The target was UPF0250 protein PFLU_5418 from Pseudomonas fluorescens.

Target sequence: MTDKEVKAPKIEFPVVDYPIKVISDTGVGRKDLILEIVRKHATINDQRVDERSSSTGKYTTIQLHIVATDQDQLYNINSELRATGFVHMVL

Starting minibinder: SRYAFIAYVYRQIKANMGYKSVDSAVQMFIDIAEDFTDQFPDINPGDLSEAEIRSVIAELEALQ

Folding the sequences together gives this model.
Amino acid sequence: MTDKEVKAPKIEFPVVDYPIKVISDTGVGRKDLILEIVRKHATINDQRVDERSSSTGKYTTIQLHIVATDQDQLYNINSELRATGFVHMVL
Amino acid sequence: SRYAFIAYVYRQIKANMGYKSVDSAVQMFIDIAEDFTDQFPDINPGDLSEAEIRSVIAELEALQ
């Protein structure tokens, strides 16, 4: 789910390399939990997982890519990630 | 534009993160702005001064 398109066409599934960016509080084991949650719903391209610390170190951003199969899958990933309490945004 | 970028990131912070003051919203902005440049190709967040960020955020807070 992205707003980068000027006139957003319908997504035609599957999308083999669908980007997801997860902004969360930094913490021990939180990246691993984020990946575990996403992997319950989707195949992750393990060669395209990137991690960035915010300038103060308070936040960690995980850029990952999945095989997206339908809107319900994307919704469930977003919902479960946000339910952790430490994930602030799923972009 | 610079204003549009600051407003966009501020609205994401307001919708998704907890903060208690304009000062903390400004610091959060500075901390995470690099994650939001995909839709703003002409913006380098490093070129934004803290004063400019604060001025726009304070204006947007006043509109609440």

All structures and binding outcomes here were computed predictions, untested at the bench.

The first mutant combined D31V and D35R on the binder's second helix. Asp31 had hydrogen-bonded to the target's Ser54–Thr56 loop, while Asp35 had met target Lys21, Ile23 and Thr61 and formed a salt bridge with Arg52. Engineered into the starting design, the initial baseline, the replacements greatly loosened predicted binding. No reliable pose emerged, plausibly because valine could not bond to the loop and arginine faced a like charge.

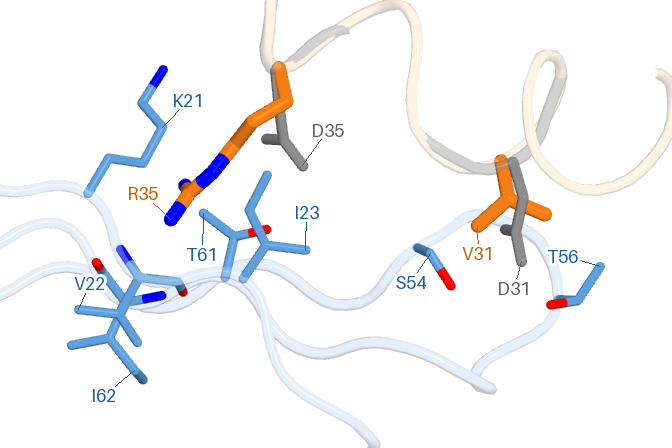
D35R and D31V laid onto the earlier pose, old side chains gray and new orange, with target residues including Lys21, Ser54 and Thr61 in blue. Each close-up shows one of several predicted models, with close polar atoms joined by dashes; the discussion ignores those that don't recur across predictions.

Next came M17Q and D31R. The binder's Met17, on the first helix, had rested against target Tyr59, His88 and Met89, and Asp31 had held the loop. With both replacements in place, modelled binding was much weaker than for the baseline. The binder's position became uncertain, perhaps because a nonpolar contact and a polar anchor were disturbed together.

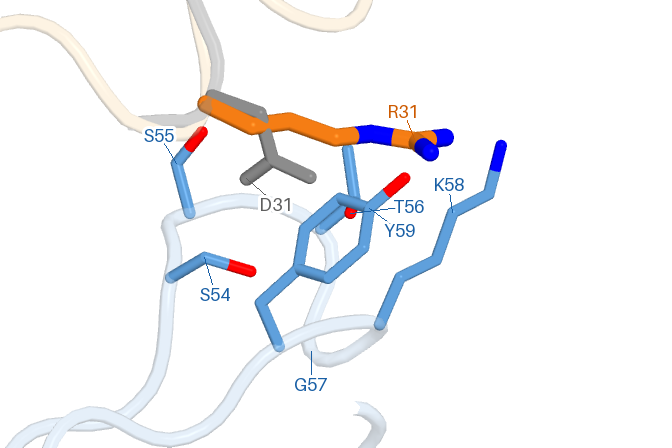
D31R laid onto the earlier pose beside target Ser54 through Tyr59.

Q12I and I32W changed binder residues that had leaned on target Met89 and Tyr59, respectively. With this pair, the predicted association seemed to deteriorate sharply. There was no dependable complex to inspect, so crowding by the bulky tryptophan was only a guess.

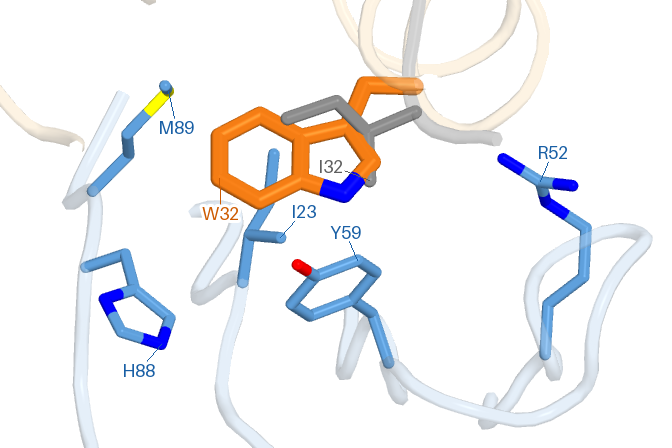
I32W among target Ile23, Tyr59 and Met89.

Q12V and M17H both fell on the first helix, where Gln12 had touched target Met89 and Met17 had touched target Tyr59, His88 and Met89. The computed effect was strongly unfavorable. The mutant found no convincing placement, possibly because neither new side chain could cover that patch as before.

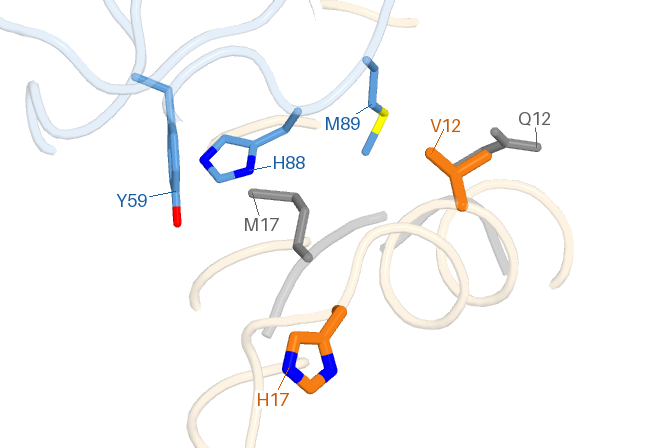
M17H and Q12V laid onto the earlier pose near target Tyr59, His88 and Met89.

I30L and D31E altered neighbors on the second helix. Ile30 had only grazed target Ser55, while Asp31 had bonded to the Ser54–Thr56 loop. Judged against the baseline, this mutant's predicted hold was firmer, and it became the new baseline. Leu30 remained marginal. Glu31 kept most of the loop bonds, reached target Tyr59 and added a backbone hydrogen bond with target Arg52, against which binder Glu34 now packed too. The longer acid seemed the likelier contributor, though it was not tested alone.

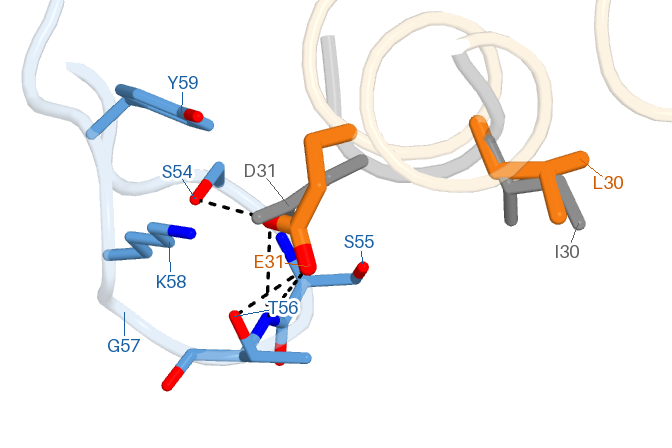
D31E and I30L beside target Ser54 through Tyr59.

L30N and E31H then replaced that peripheral leucine and loop-binding glutamate. Built into the baseline, they loosened predicted binding considerably. The pose shifted: Asn30 made no lasting contact, and His31 engaged target Arg52 through Ser54 and Tyr59 through Thr61, leaving Thr56. Binder Gln12 and Ile32 lost their packing. The new contacts apparently could not make up for the original arrangement.

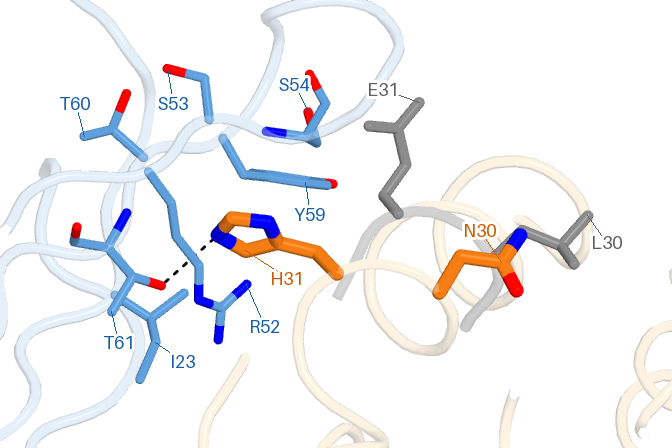
E31H and L30N with target Arg52, Ser54, Tyr59 and Thr61.

E31Y and D35Q exchanged the binder acids that had held the target's loop and paired with its Arg52. With these in place, binding was expected to be far weaker than for the baseline. No trustworthy pose resulted, which suggested that neutral side chains were poor substitutes at one or both sites.

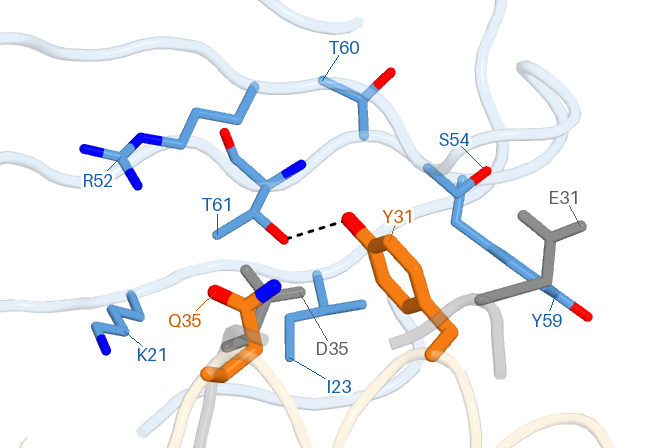
E31Y and D35Q near target Lys21, Arg52, Ser54 and Thr61.

In the Q12E and M17A mutant, the outgoing binder residues had shared target Met89, with Met17 also reaching target Tyr59 and His88. The modelled association seemed to deteriorate. Glu12 merely brushed target Met89 and Leu91, and Ala17 retained only His88. Binder Met28 and Ile32 picked up packing, but probably too little to replace the methionine's coverage and Gln12's contact.

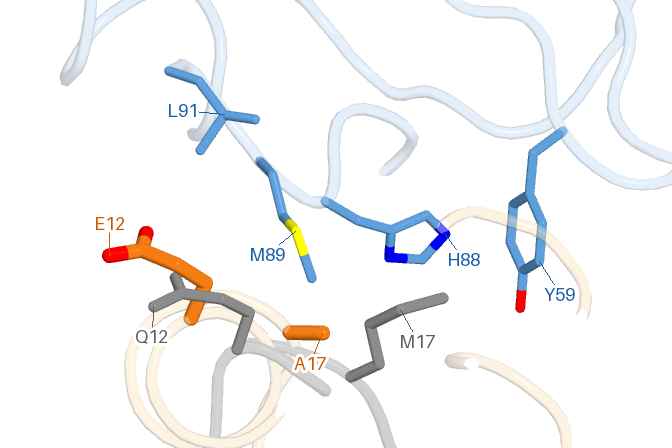
M17A and Q12E with target Tyr59, His88, Met89 and Leu91.

E31T and F36I changed the binder's loop anchor and a second-helix ring that had lain on target Ile23, Met89 and Leu91. The prediction was heavily unfavorable, and the binding mode was unresolved. Both incoming residues were shorter and beta-branched, so lost reach or a less stable helix could have contributed.

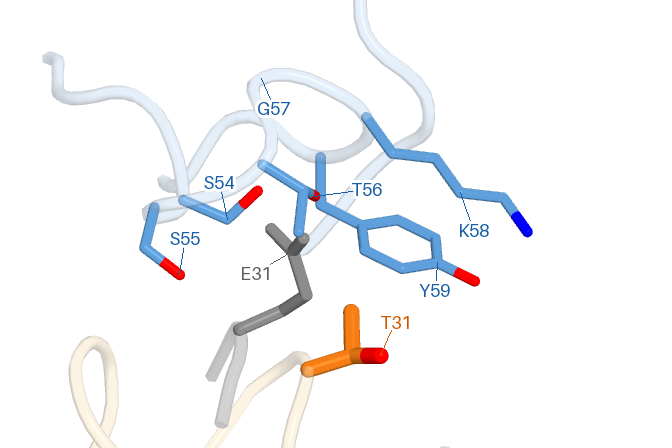
E31T beside target Ser54 through Tyr59.

M17E and I32F involved two binder residues that had touched target Tyr59, with Met17 also covering target His88 and Met89. Against the baseline, the predicted hold was much looser. Phe32 spread across target Ile23, Tyr59 and Met89, but Glu17 contacted only His88, now with a hydrogen bond. Binder Gln12 lost its packing, and Glu31 its bond to the target's Thr56 backbone. Placing a charge beside a largely nonpolar patch may have outweighed any benefit from the ring.

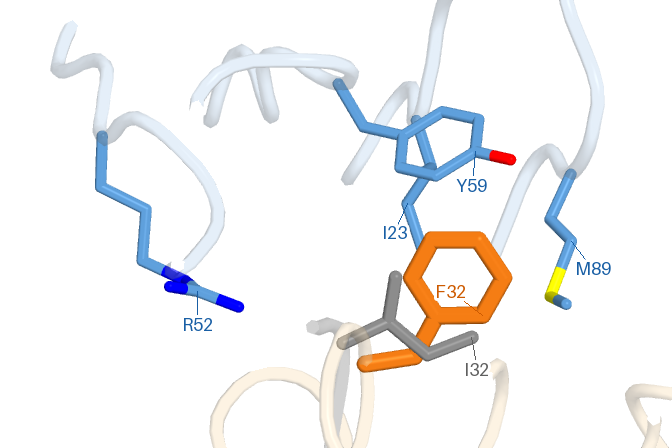
I32F among target Ile23, Arg52, Tyr59 and Met89.

M28Q and D35S replaced a second-helix methionine that had skimmed target Tyr59 and the aspartate paired with target Arg52. Introduced into the baseline, they markedly loosened computed binding. Gln28 stayed peripheral, and Ser35 preserved the contacts with target Lys21, Ile23 and Thr61. However, the salt bridge and binder Glu31's backbone bond to Arg52 both vanished, pointing to the value of the charge at position 35.

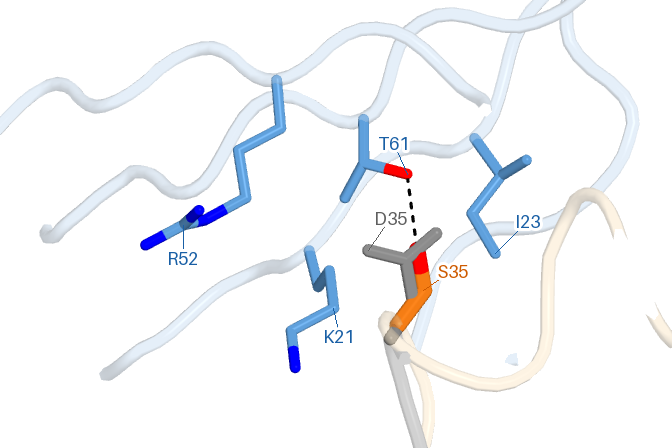
D35S with target Lys21, Ile23, Arg52 and Thr61.

E31D and D38N returned the binder's loop anchor to aspartate and neutralized Asp38, the second-helix partner of target Lys21. With both in place, predicted binding was much weaker than for the baseline. Asp31 still held the loop but lacked the bond to target Arg52, while Asn38 scarcely reached target Lys21 and Gln63. Losing that bond and the salt bridge probably both mattered.

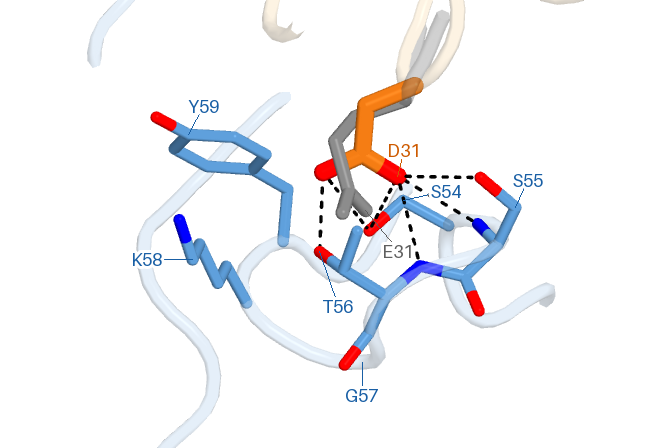
E31D beside target Ser54 through Tyr59.

R11E and D35H changed binder Arg11, a first-helix residue without a regular target partner, and Asp35, which had bridged to target Arg52. The computed association seemed to deteriorate severely. No clear pose was available, though the result again fit a need for an acid at 35.

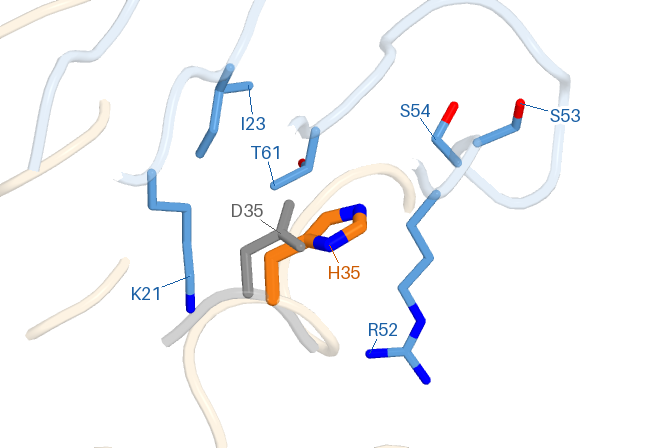
D35H near target Lys21, Ile23, Arg52 and Thr61.

Q12L and D38Q followed, at binder sites that had packed against target Met89 and formed a salt bridge with target Lys21. The predicted effect was unfavorable. Leu12 kept the Met89 contact, whereas Gln38 had no consistent partner, making the missing charge pair the likelier cause.

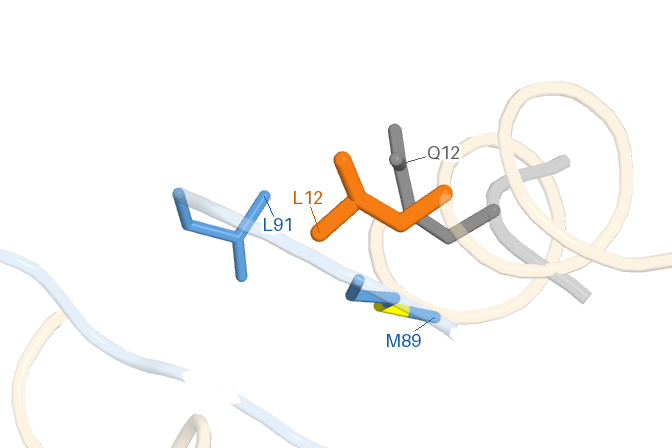
Q12L with target Met89 and Leu91.

F36V and Q39D replaced the binder's ring over target Ile23, Met89 and Leu91 and a nearby glutamine with no stable contact. Relative to the baseline, the modelled hold was far looser. Val36 hardly reached Ile23 and Leu91, and Asp39 remained unengaged. Binder Glu31 and Glu34 also lost interactions with target Arg52, and Asp35 with target Ile23, suggesting that the large ring had helped seat the helix.

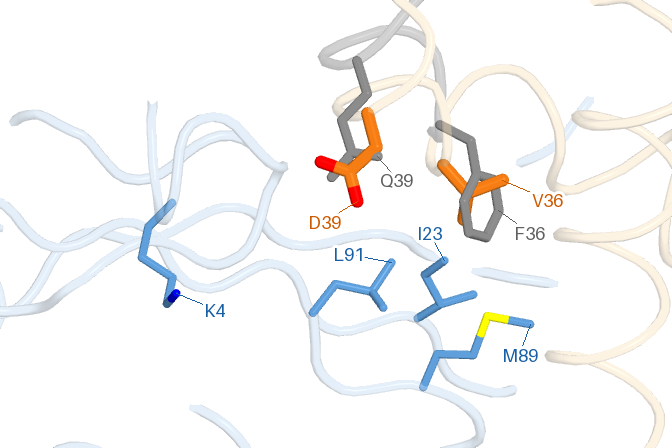
F36V and Q39D with target Lys4, Ile23, Met89 and Leu91.

M17H and D38E altered the binder's methionine on target Tyr59, His88 and Met89 and its acid facing target Lys21. Added to the baseline, they loosened predicted binding. His17 packed and hydrogen-bonded with His88 alone, although binder Ile13 and Met28 gained contacts nearby. Glu38 only grazed target Lys21 and Gln63, implying that the salt bridge depended on length as well as charge.

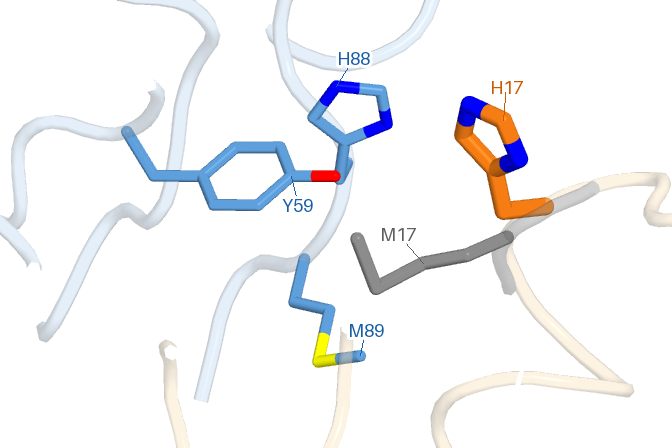
M17H beside target Tyr59, His88 and Met89.

E34P and E50R removed two binder glutamates. Glu34 had packed and formed a salt bridge with target Arg52, while Glu50, on the third helix, had no persistent contact. With these in place, predicted binding was stronger than for the baseline, and both were carried forward. Pro34 still lay against Arg52, Arg50 stayed unengaged, and binder Glu31 lost its bonds to the target loop's backbone. The contacts did not explain the gain; a change in helix shape or overall charge was possible.

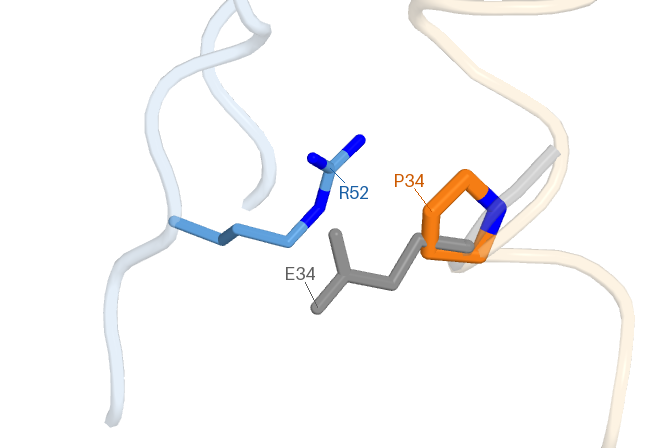
E34P beside target Arg52.

F5M and Y8H exchanged two first-helix aromatics, neither in regular contact with the target. The modelled association seemed to improve, and this mutant became the baseline. The new residues did not engage the target either. Binder Glu31 regained its bond to the target's Thr56 backbone, Ile32 gained target Met89, and Phe36 lost target Ile23. The benefit was presumably indirect, perhaps through how the helices settled together.

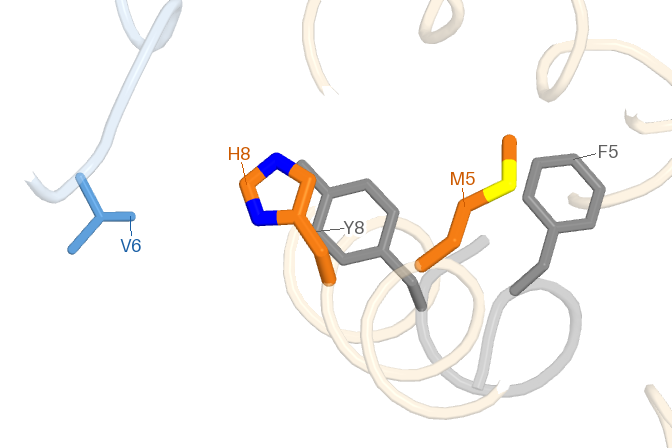
Y8H and F5M with target Val6.

P34I and D38P replaced the binder's proline against target Arg52 and its aspartate paired with target Lys21. The computed effect was strongly unfavorable. Ile34 maintained the packing, but Pro38 barely met Lys21, and binder Glu31 lost its bond to the Thr56 backbone. The missing salt bridge, possibly compounded by proline distorting the helix there, was a likely reason.

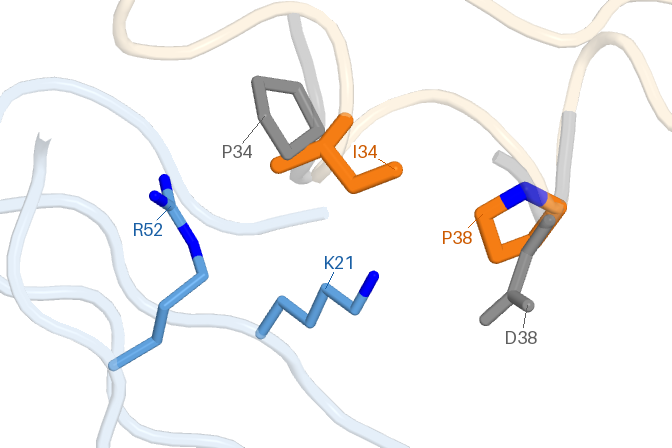
P34I and D38P with target Lys21 and Arg52.

The best design overall carried F5M, Y8H, I30L, D31E, E34P and E50R, and was predicted to bind far better than the start, with a confidently modelled interface.

Final sequence: SRYAMIAHVYRQIKANMGYKSVDSAVQMFLEIAPDFTDQFPDINPGDLSRAEIRSVIAELEALQ

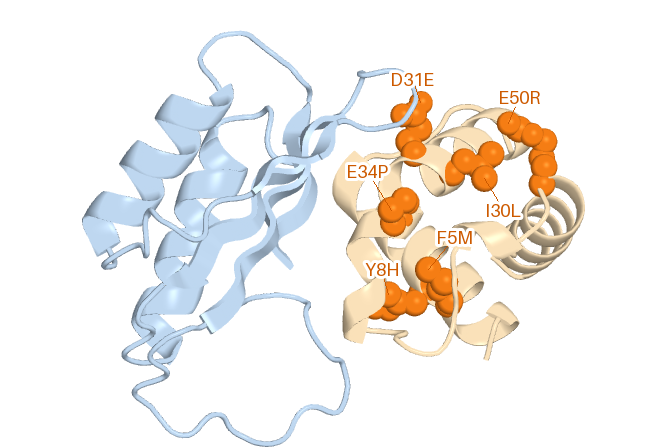
The final complex, with the target pale blue, the binder pale orange and side chains differing from the start as orange spheres.

Since the replacements came in pairs, preferences at single positions remained inferences. The predictions favored three acids on the binder's second helix: Glu31 for the target's Ser54–Thr56 loop, Asp35 for its Arg52 and Thr61, and Asp38 for its Lys21. Binder position 34 could pack against Arg52 without a charge. Alongside the acids, they favored nonpolar coverage of target Tyr59, His88, Met89 and Leu91 by a long, flexible Met17, an aliphatic Ile32 and an aromatic Phe36. Binder Gln12 and Asn16 flanked target Met89, with Asn16 also hydrogen-bonding to target Arg82. The changes to avoid, by these predictions, were neutral or positive residues at the three acidic sites, a longer acid at 38, small or polar residues at 17, bulky rings at 32 and smaller branched side chains at 36.